# Mutating a nanobody against a Rhodobacterales tail assembly chaperone

The target is a tail assembly chaperone from Rhodobacterales, possibly just one domain of it. The nanobody binder is modelled on a largely helical site that mixes hydrophobic and charged side chains.

Target sequence: MTKFILADTPRYWWPVVVNMPDTDNPGQFAERTFKVLFEPRDQDAEAAERACVLAILDVEEQLKEDRMSLAAVIKDWDEIVDTDKTPVPFNAAKVDQMLRQPWARVAVWTAYHESMAGGAHLGN

Starting nanobody sequence: EVQLVESGGGQVETGGSLRLSCQASGSGFSIFEMAWFRQRPGKEREFVATIFTVTGSATYGSSVKGRFTISRDNAKSTVYLQMNSLKPEDTAVYYCYADSNFGVSWGQGTQVTVSS

Computed backbone of the complex, before any changes:
């Protein structure tokens, strides 16, 4: 299929790359990867959402709303395991647990914006 | 771990322009978003503009849209706020904000005063 499909609410899998402290090598970072199924907001809704979250004065409340804002565009995930290497099931509680880690939250936000800007890198 | 230093504040007449700069420094950080906030006299701190470092996508507060422009230089880890058509209501302390893998960081602020 080579045709562009115009969808009201597109969904697509996208890789997330997390750089986090390496517990096996003190003082070093390790790259970890997983995949997320995104359903993005349109650009007007995205801008309105971001302005609303950033208007929150209390830092803890702002971060909570930031996590909820990001969680709303995450519809599934893959390649996330627990310490026993068992796949972690996708659900709201596990998403919030993941997003409470700053390195994960930043990585998912970065992946989300990269996925929506797919053509932003074309000229480079 | 991320330190933010604002510059470019000052006094200007109504209708004038100013350009604010904010440089991030530190080691081992990845910044995904930088923003400007302001605190007007007697008011709560409010959102002014934000920019995502990867895409350059920007969002503006309604009171500054069309007059202010946020931009970035990723090589210098710096964000700019070009403020045009300034009004006395824009008088405030302007704060730089960054969100990174270390969490949220704030600058100390720079004063902008717009005289009648």
């Amino acid at each position: 299929m080579t045709k562009f499909i115009l969808a009201d609410t597109p969904r697509y899998w996208w890789p997330v790359v997390v750089n986090m402290p390496d517990t096996d090598n003190p003082g070093q970072f390790a790259e970890r990867t997983f995949k997320v199924l995104f359903e993005p907001r349109d650009q007007d809704a995205e801008a309105a959402e971001r302005a609303c979250v950033l208007a929150i004065l209390d830092v803890e409340e702002q971060l909570k709303e930031d996590r909820m804002s990001l969680a709303a565009v995450i519809k599934d995930w893959d390649e996330i395991v627990d310490t026993d290497k068992t796949p972690v099931p996708f659900n709201a509680a596990k998403v919030d647990q993941m997003l409470r880690q700053p390195w994960a939250r930043v990585a998912v936000w970065t992946a989300y914006h990269e996925s929506m800007a797919g053509g932003a890198h074309l000229g480079n | 771990e991320v330190q933010l230093v604002e510059s470019g504040g000052g006094q200007v007449e109504t209708g004038g322009s100013l350009r604010l700069s904010c440089q991030a420094s530190g080691s081992g950080f990845s910044i995904f978003e930088m923003a400007w906030f302001r605190q007007r006299p007697g008011k709560e701190r409010e959102f002014v503009a934000t920019i995502f470092t990867v895409t350059g996508s920007a969002t503006y507060g309604s009171s500054v849209k069309g007059r202010f422009t946020i931009s970035r230089d990723n090589a210098k880890s710096t964000v700019y706020l070009q403020m045009n058509s300034l009004k006395p209501e824009d008088t405030a302390v302007y704060y730089c904000y960054a969100d990174s893998n270390f969490g949220v960081s704030w600058g100390q602020g720079t004063q902008v005063t717009v005289s009648s």

Numbering runs sequentially along each chain, without an antibody scheme. At the start, the binder's framework covers target L54, its CDR1 and CDR2 loops meet the helix spanning target V106 to E114, and its E33 and D99 pair with target R50 and R105. Every structure and outcome here is a computed prediction, and nothing is measured. Each trial makes one mutation in the baseline, the best design so far.

## Trial 1: T50→H

Binder T50, in CDR2, rests against target L54. How does histidine fare there?

It scores below the baseline. The ring reaches target R50 as well as L54, but binder F52 loses its own contact with that arginine. The larger side chain may be crowding its neighbour.

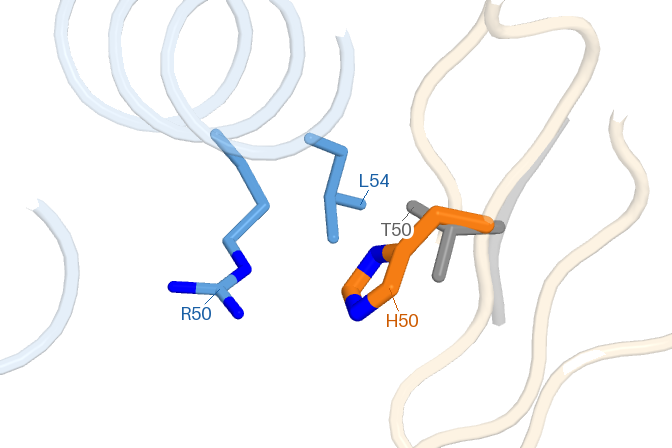
T50→H beside target R50 and L54, with the old side chain in gray, the new one in orange and target residues in blue. Each close-up shows one of several predicted models, with close polar atoms joined by dashes; the discussion ignores those that don't recur across predictions.

## Trial 2: F52→W

In CDR2, F52 lies against target R50 and H113. What happens when it becomes tryptophan?

The design scores about level with the baseline, so phenylalanine stays. Tryptophan keeps both partners, reaches target W109 and hydrogen-bonds to H113, while binder F32 picks up target R105. These added contacts do not explain the lack of a gain.

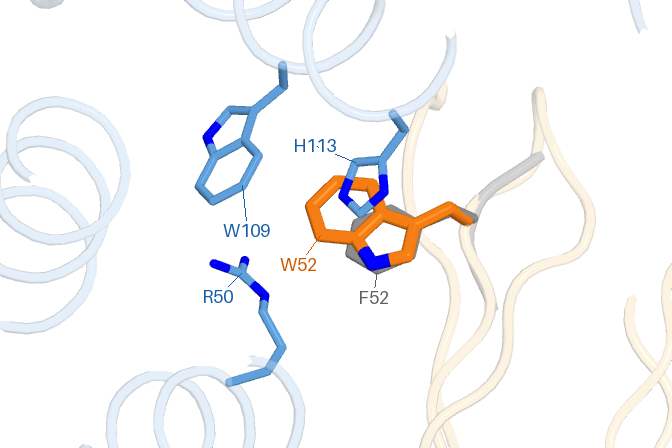
F52→W with target R50, W109 and H113.

## Trial 3: V54→Y

What does tyrosine do in place of V54, a CDR2 residue that leans on target E114?

The mutation is expected to hurt. Tyrosine trades that contact for target T110, and its backbone hydrogen-bonds to the backbone of target L122. A compact side chain probably fits beside this helix better than a long aromatic one.

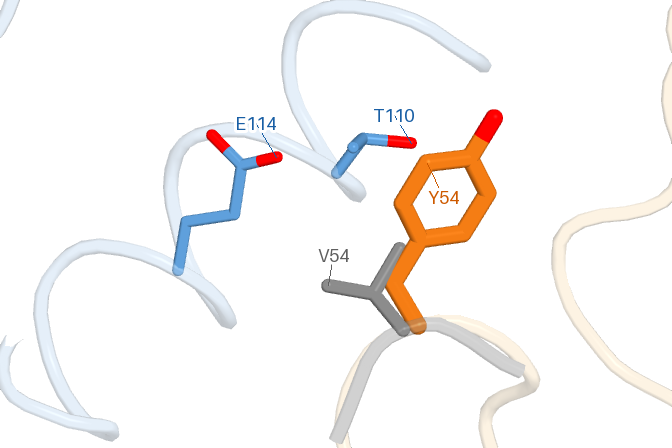
V54→Y with target T110 and E114.

## Trial 4: S30→R

S30, in CDR1, only grazes target V106. How does arginine compare?

It scores far above the baseline and is carried forward. Arginine lies against N19, on a target strand, and binder N101 gains hydrogen bonds to the backbones of target N19 and W103. No salt bridge appears, so the benefit likely comes from the side chain's reach and a better seating of CDR3.

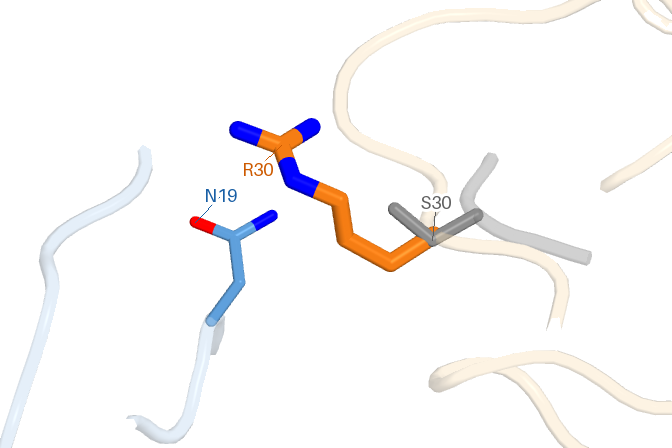
S30→R with target N19.

## Trial 5: F32→W

The ring of F32, in CDR1, now nestles among target V106, W109, T110 and H113. What comes of changing it to tryptophan?

This design scores below the baseline. Tryptophan gains target R50 but gives up T110. Binder R30 also parts from target N19, and binder N101 loses its new hydrogen bonds, suggesting that the extra bulk unsettles the adjoining patch.

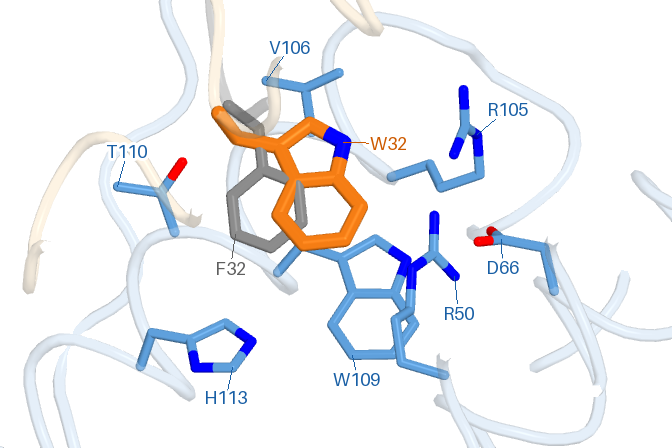
F32→W among target residues including R50, V106, W109, T110 and H113.

## Trial 6: N101→Q

In CDR3, N101 sits against target W103 and hydrogen-bonds to the backbones of target N19 and W103. How does glutamine, one carbon longer, perform?

It is expected to hurt badly. The contacts with target W103 survive, but the bond to N19 goes, as do the contacts of binder R30 with N19 and binder F32 with target T110. The amide apparently needs asparagine's length to meet the strand.

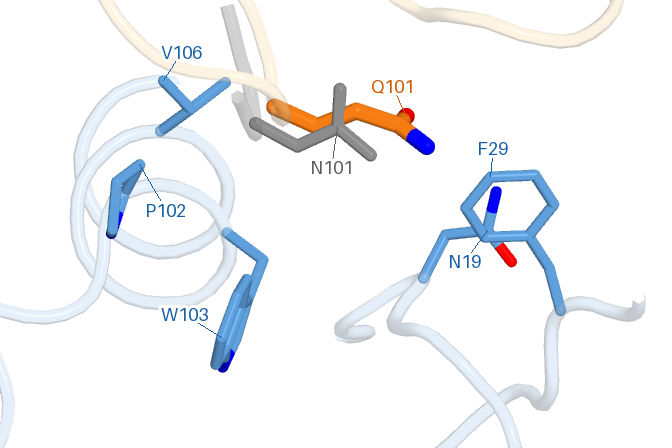
N101→Q with target N19, F29, P102, W103 and V106.

## Trial 7: T59→I

T59, in CDR2, has no lasting contact with the target in this baseline. What is the effect of isoleucine?

The mutation is expected to help, and it joins the baseline. Isoleucine settles against target A47, R50 and A51. The alanines and the carbon stem of the arginine offer a nonpolar surface that plausibly suits it better than threonine's hydroxyl.

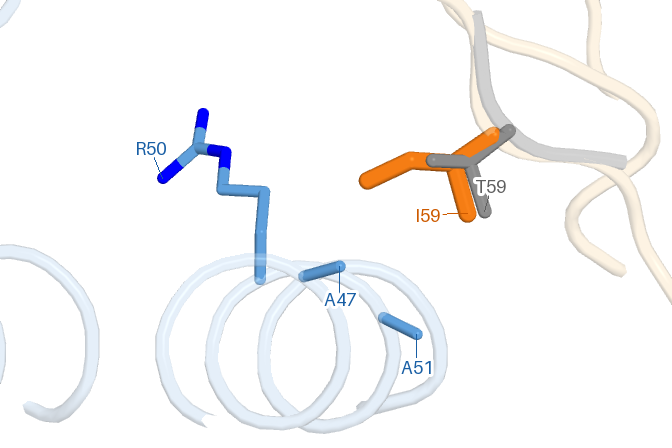
T59→I with target A47, R50 and A51.

## Trial 8: E33→G

Binder E33, in CDR1, forms a salt bridge with target R50. Where does glycine leave the design?

It scores far below the baseline. Glycine holds no contact with the target, and a new hydrogen bond from binder Y97 to target Q62 does not compensate. The lost charge pair is the likely cause, though a looser backbone could contribute.

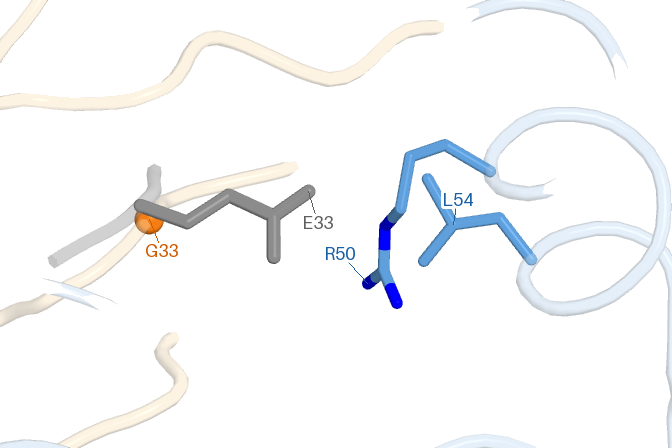
E33→G with target R50 and L54.

## Trial 9: S100→D

What happens when aspartate replaces S100, a CDR3 residue that brushes target P102 and V106?

The mutation is expected to hurt greatly. The binder shifts, and aspartate only skims target R105, forming no salt bridge. Despite some new contacts elsewhere, binder F32 and V54 both lose target H113, and V54 also loses target E114. A charge without a firm partner may be costly here.

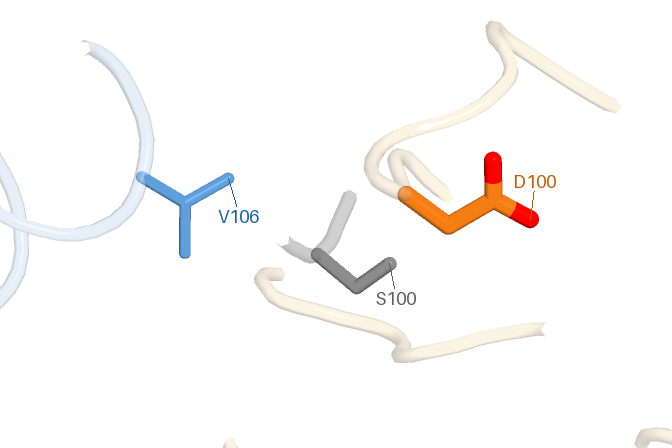
S100→D with target V106.

## Trial 10: V104→I

V104, in CDR3, makes only glancing contact with target L63 and R105. What difference does isoleucine make?

The design scores above the baseline, and the mutation is kept. Isoleucine sits properly against target L63. Its extra carbon probably closes a small gap between the hydrophobic side chains while preserving valine's branched shape.

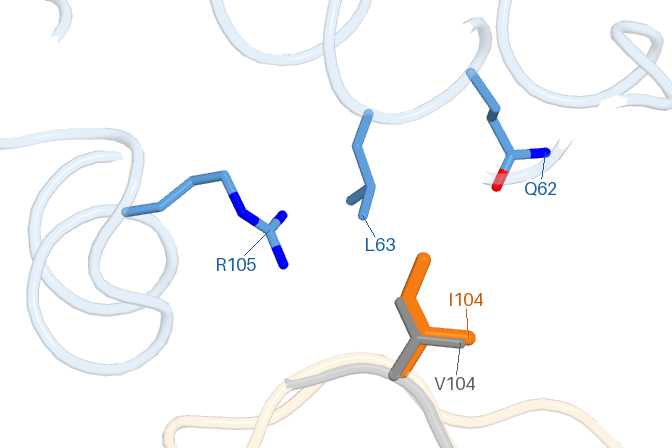
V104→I with target Q62, L63 and R105.

## Trial 11: R30→G

Binder R30 lies along target N19. How does glycine do at this CDR1 position?

Glycine scores below arginine, which stays. Contact with target N19 gives way to a faint touch on V106, much as with the original serine. Both small residues trail arginine, which supports the idea that reaching the strand matters.

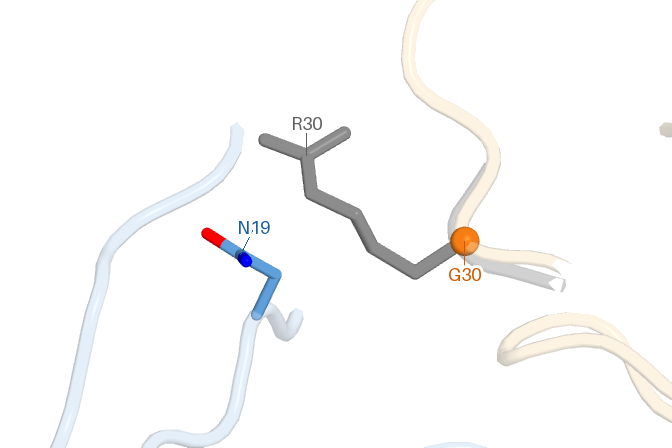
R30→G with target N19.

## Trial 12: S100→D

With I104 now in the binder, its S100 still lightly touches target P102 and V106. What does aspartate do in this setting?

It is again expected to hurt, though less severely. Aspartate keeps the same faint contacts, and the backbone of binder G28 gains a hydrogen bond to target N19. The contacts do not explain the drop, but the cost of shielding a charge from water would fit both trials.

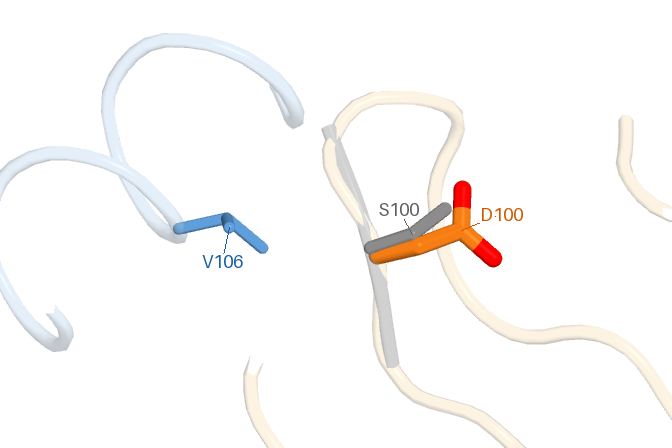
S100→D beside target V106.

## Trial 13: S27→T

S27, in CDR1, just reaches target F29. Does threonine change anything?

The design scores about the same, and serine stays. Threonine's contact with target F29 is equally faint, so its added methyl group seems to find nothing to rest on.

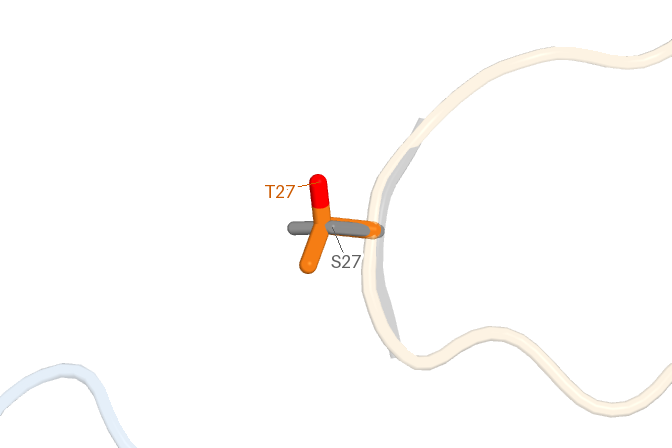
S27→T, with no target residue near enough to draw.

## Trial 14: S27→N

How about asparagine in place of binder S27, at the fringe of target F29?

It is expected neither to help nor to hurt, and is not kept. The contact remains marginal and the amide gains no hydrogen bond to the target, perhaps because it mostly faces water.

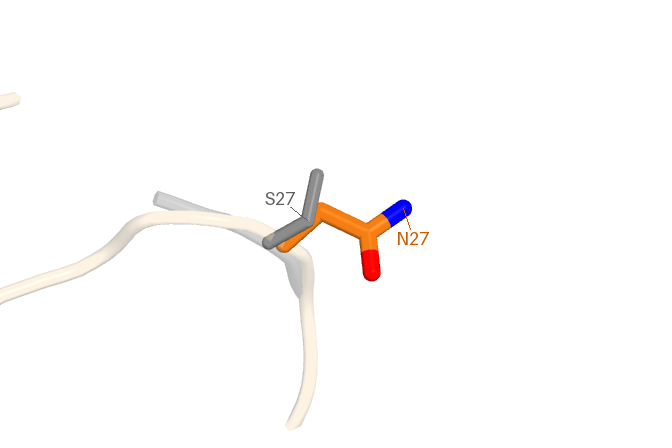
S27→N, with no target residue close enough to show.

## Trial 15: S27→V

Binder S27 is polar, while target F29, which it grazes, is hydrophobic. What does valine do there?

Valine scores on a par with serine, leaving the baseline unchanged. It too only brushes target F29. Polarity seems to matter little at this distance.

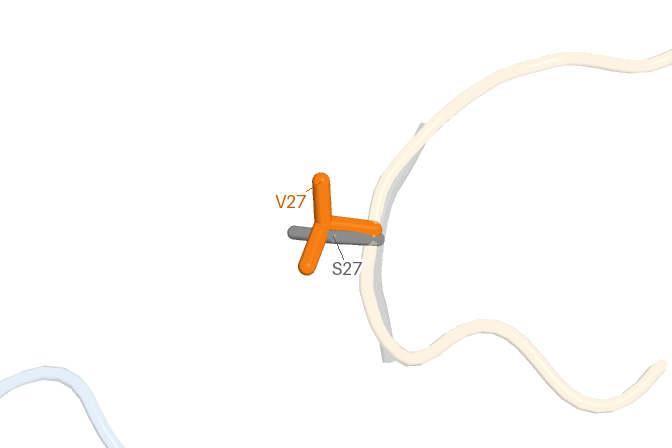
S27→V, with no target residue within drawing range.

## Trial 16: G103→L

G103, in CDR3, passes lightly by target P102 and R105. What follows when leucine takes its place?

The design scores far below the baseline. Leucine finds no stable partner, and the binder moves. Some contacts form elsewhere, but binder R30 leaves target N19 and binder F32 leaves target T110 and H113. The loop may depend on glycine's small size or its unusual backbone freedom.

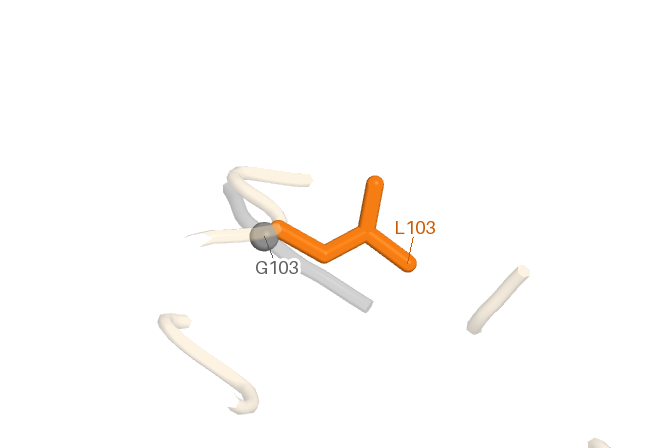
G103→L, with the old binder laid onto the new pose and no target residue near enough to draw.

## Trial 17: S27→W

What happens if binder S27, with its faint touch on target F29, becomes tryptophan?

The result is roughly a tie with the baseline, so serine remains. Even this large ring only skims target F29. Together with the other substitutions here, that suggests the position lies outside the working interface.

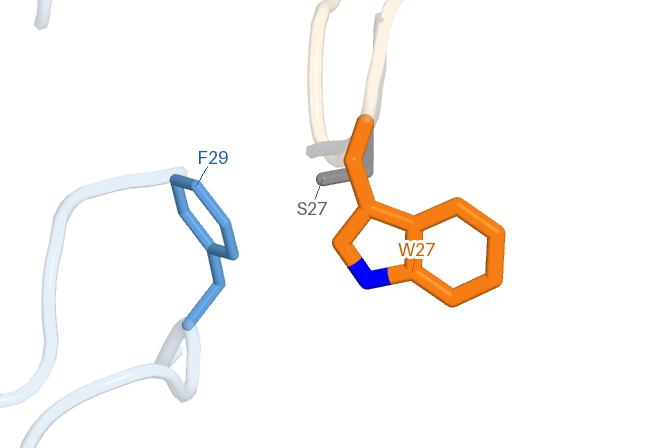
S27→W with target F29.

## Trial 18: F32→Y

Binder F32 is surrounded by target V106, W109, T110 and H113. How does tyrosine, which adds a hydroxyl, compare?

It is expected to hurt. Tyrosine hydrogen-bonds to target H113 and keeps V106 and W109, but loses T110, as tryptophan does here. Both results suggest a space closely fitted to phenylalanine.

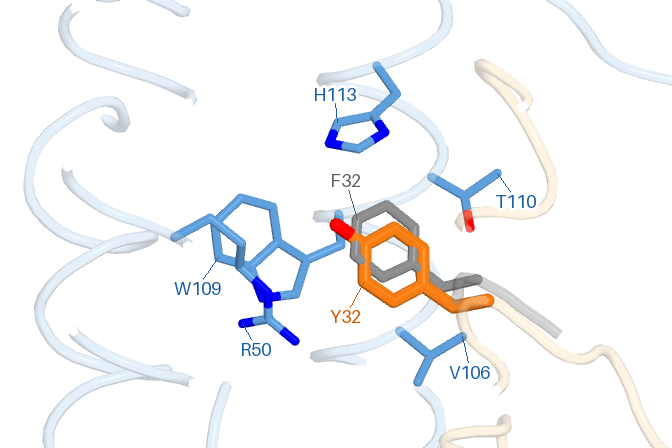
F32→Y with target R50, V106, W109, T110 and H113.

## Trial 19: N101→V

Binder N101 bonds to the backbones of target N19 and W103 and rests on the latter. What does valine do in its place?

Valine scores far below the baseline. It touches target P102 and W103, but the hydrogen bonds vanish and the binder repositions. Binder R30, E44 and V54 lose target N19, L57 and H113, respectively. Valine and glutamine both forfeit the bond to N19, which points to that bond as an anchor.

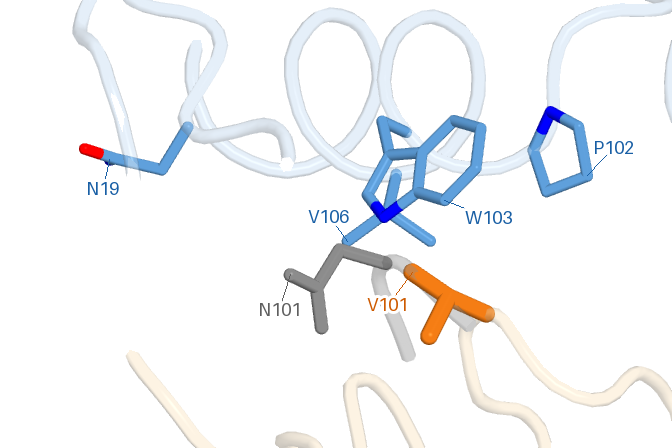
N101→V with target N19, P102, W103 and V106.

## The design with S30→R, T59→I and V104→I

The best design carries these three mutations. It scores far above the starting nanobody, and its interface is predicted with confidence.

Final sequence: EVQLVESGGGQVETGGSLRLSCQASGSGFRIFEMAWFRQRPGKEREFVATIFTVTGSAIYGSSVKGRFTISRDNAKSTVYLQMNSLKPEDTAVYYCYADSNFGISWGQGTQVTVSS

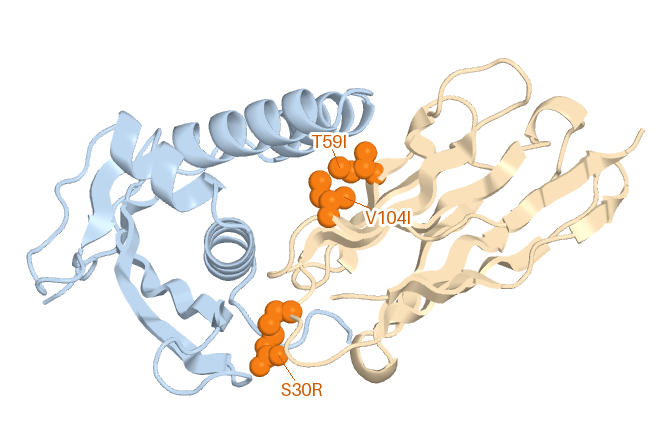
The final complex, with the target in pale blue, the binder in pale orange and the side chains that differ from the start as orange spheres.

## What does this target want from a binder?

The predictions favor a closely fitted core. Binder F32 supplies a plain aromatic ring for the surface around target W109, binder E33 an acid for target R50, and binder N101 a short amide for the backbone of target N19. Binder F37, F47 and Y97 cover target L54, and binder D99 pairs with target R50 and R105, although no trial tests those positions.

Around that core, the predicted gains come from side chains that turn weak or absent contacts into firm ones: a long arginine at binder position 30 for target N19, and isoleucines at positions 59 and 104 for the nonpolar surfaces at target A47 and L63. Binder position 27 is indifferent to every residue tried, and position 52 accepts phenylalanine or tryptophan.

On the binder, the predictions disfavor larger rings at position 32, histidine at 50, tyrosine at 54, aspartate at 100 and leucine at 103, along with glycine at 30 or 33 and glutamine or valine at 101. A new hydrogen bond does not by itself bring a predicted gain, and the favored mutations add contact while leaving the existing interface intact.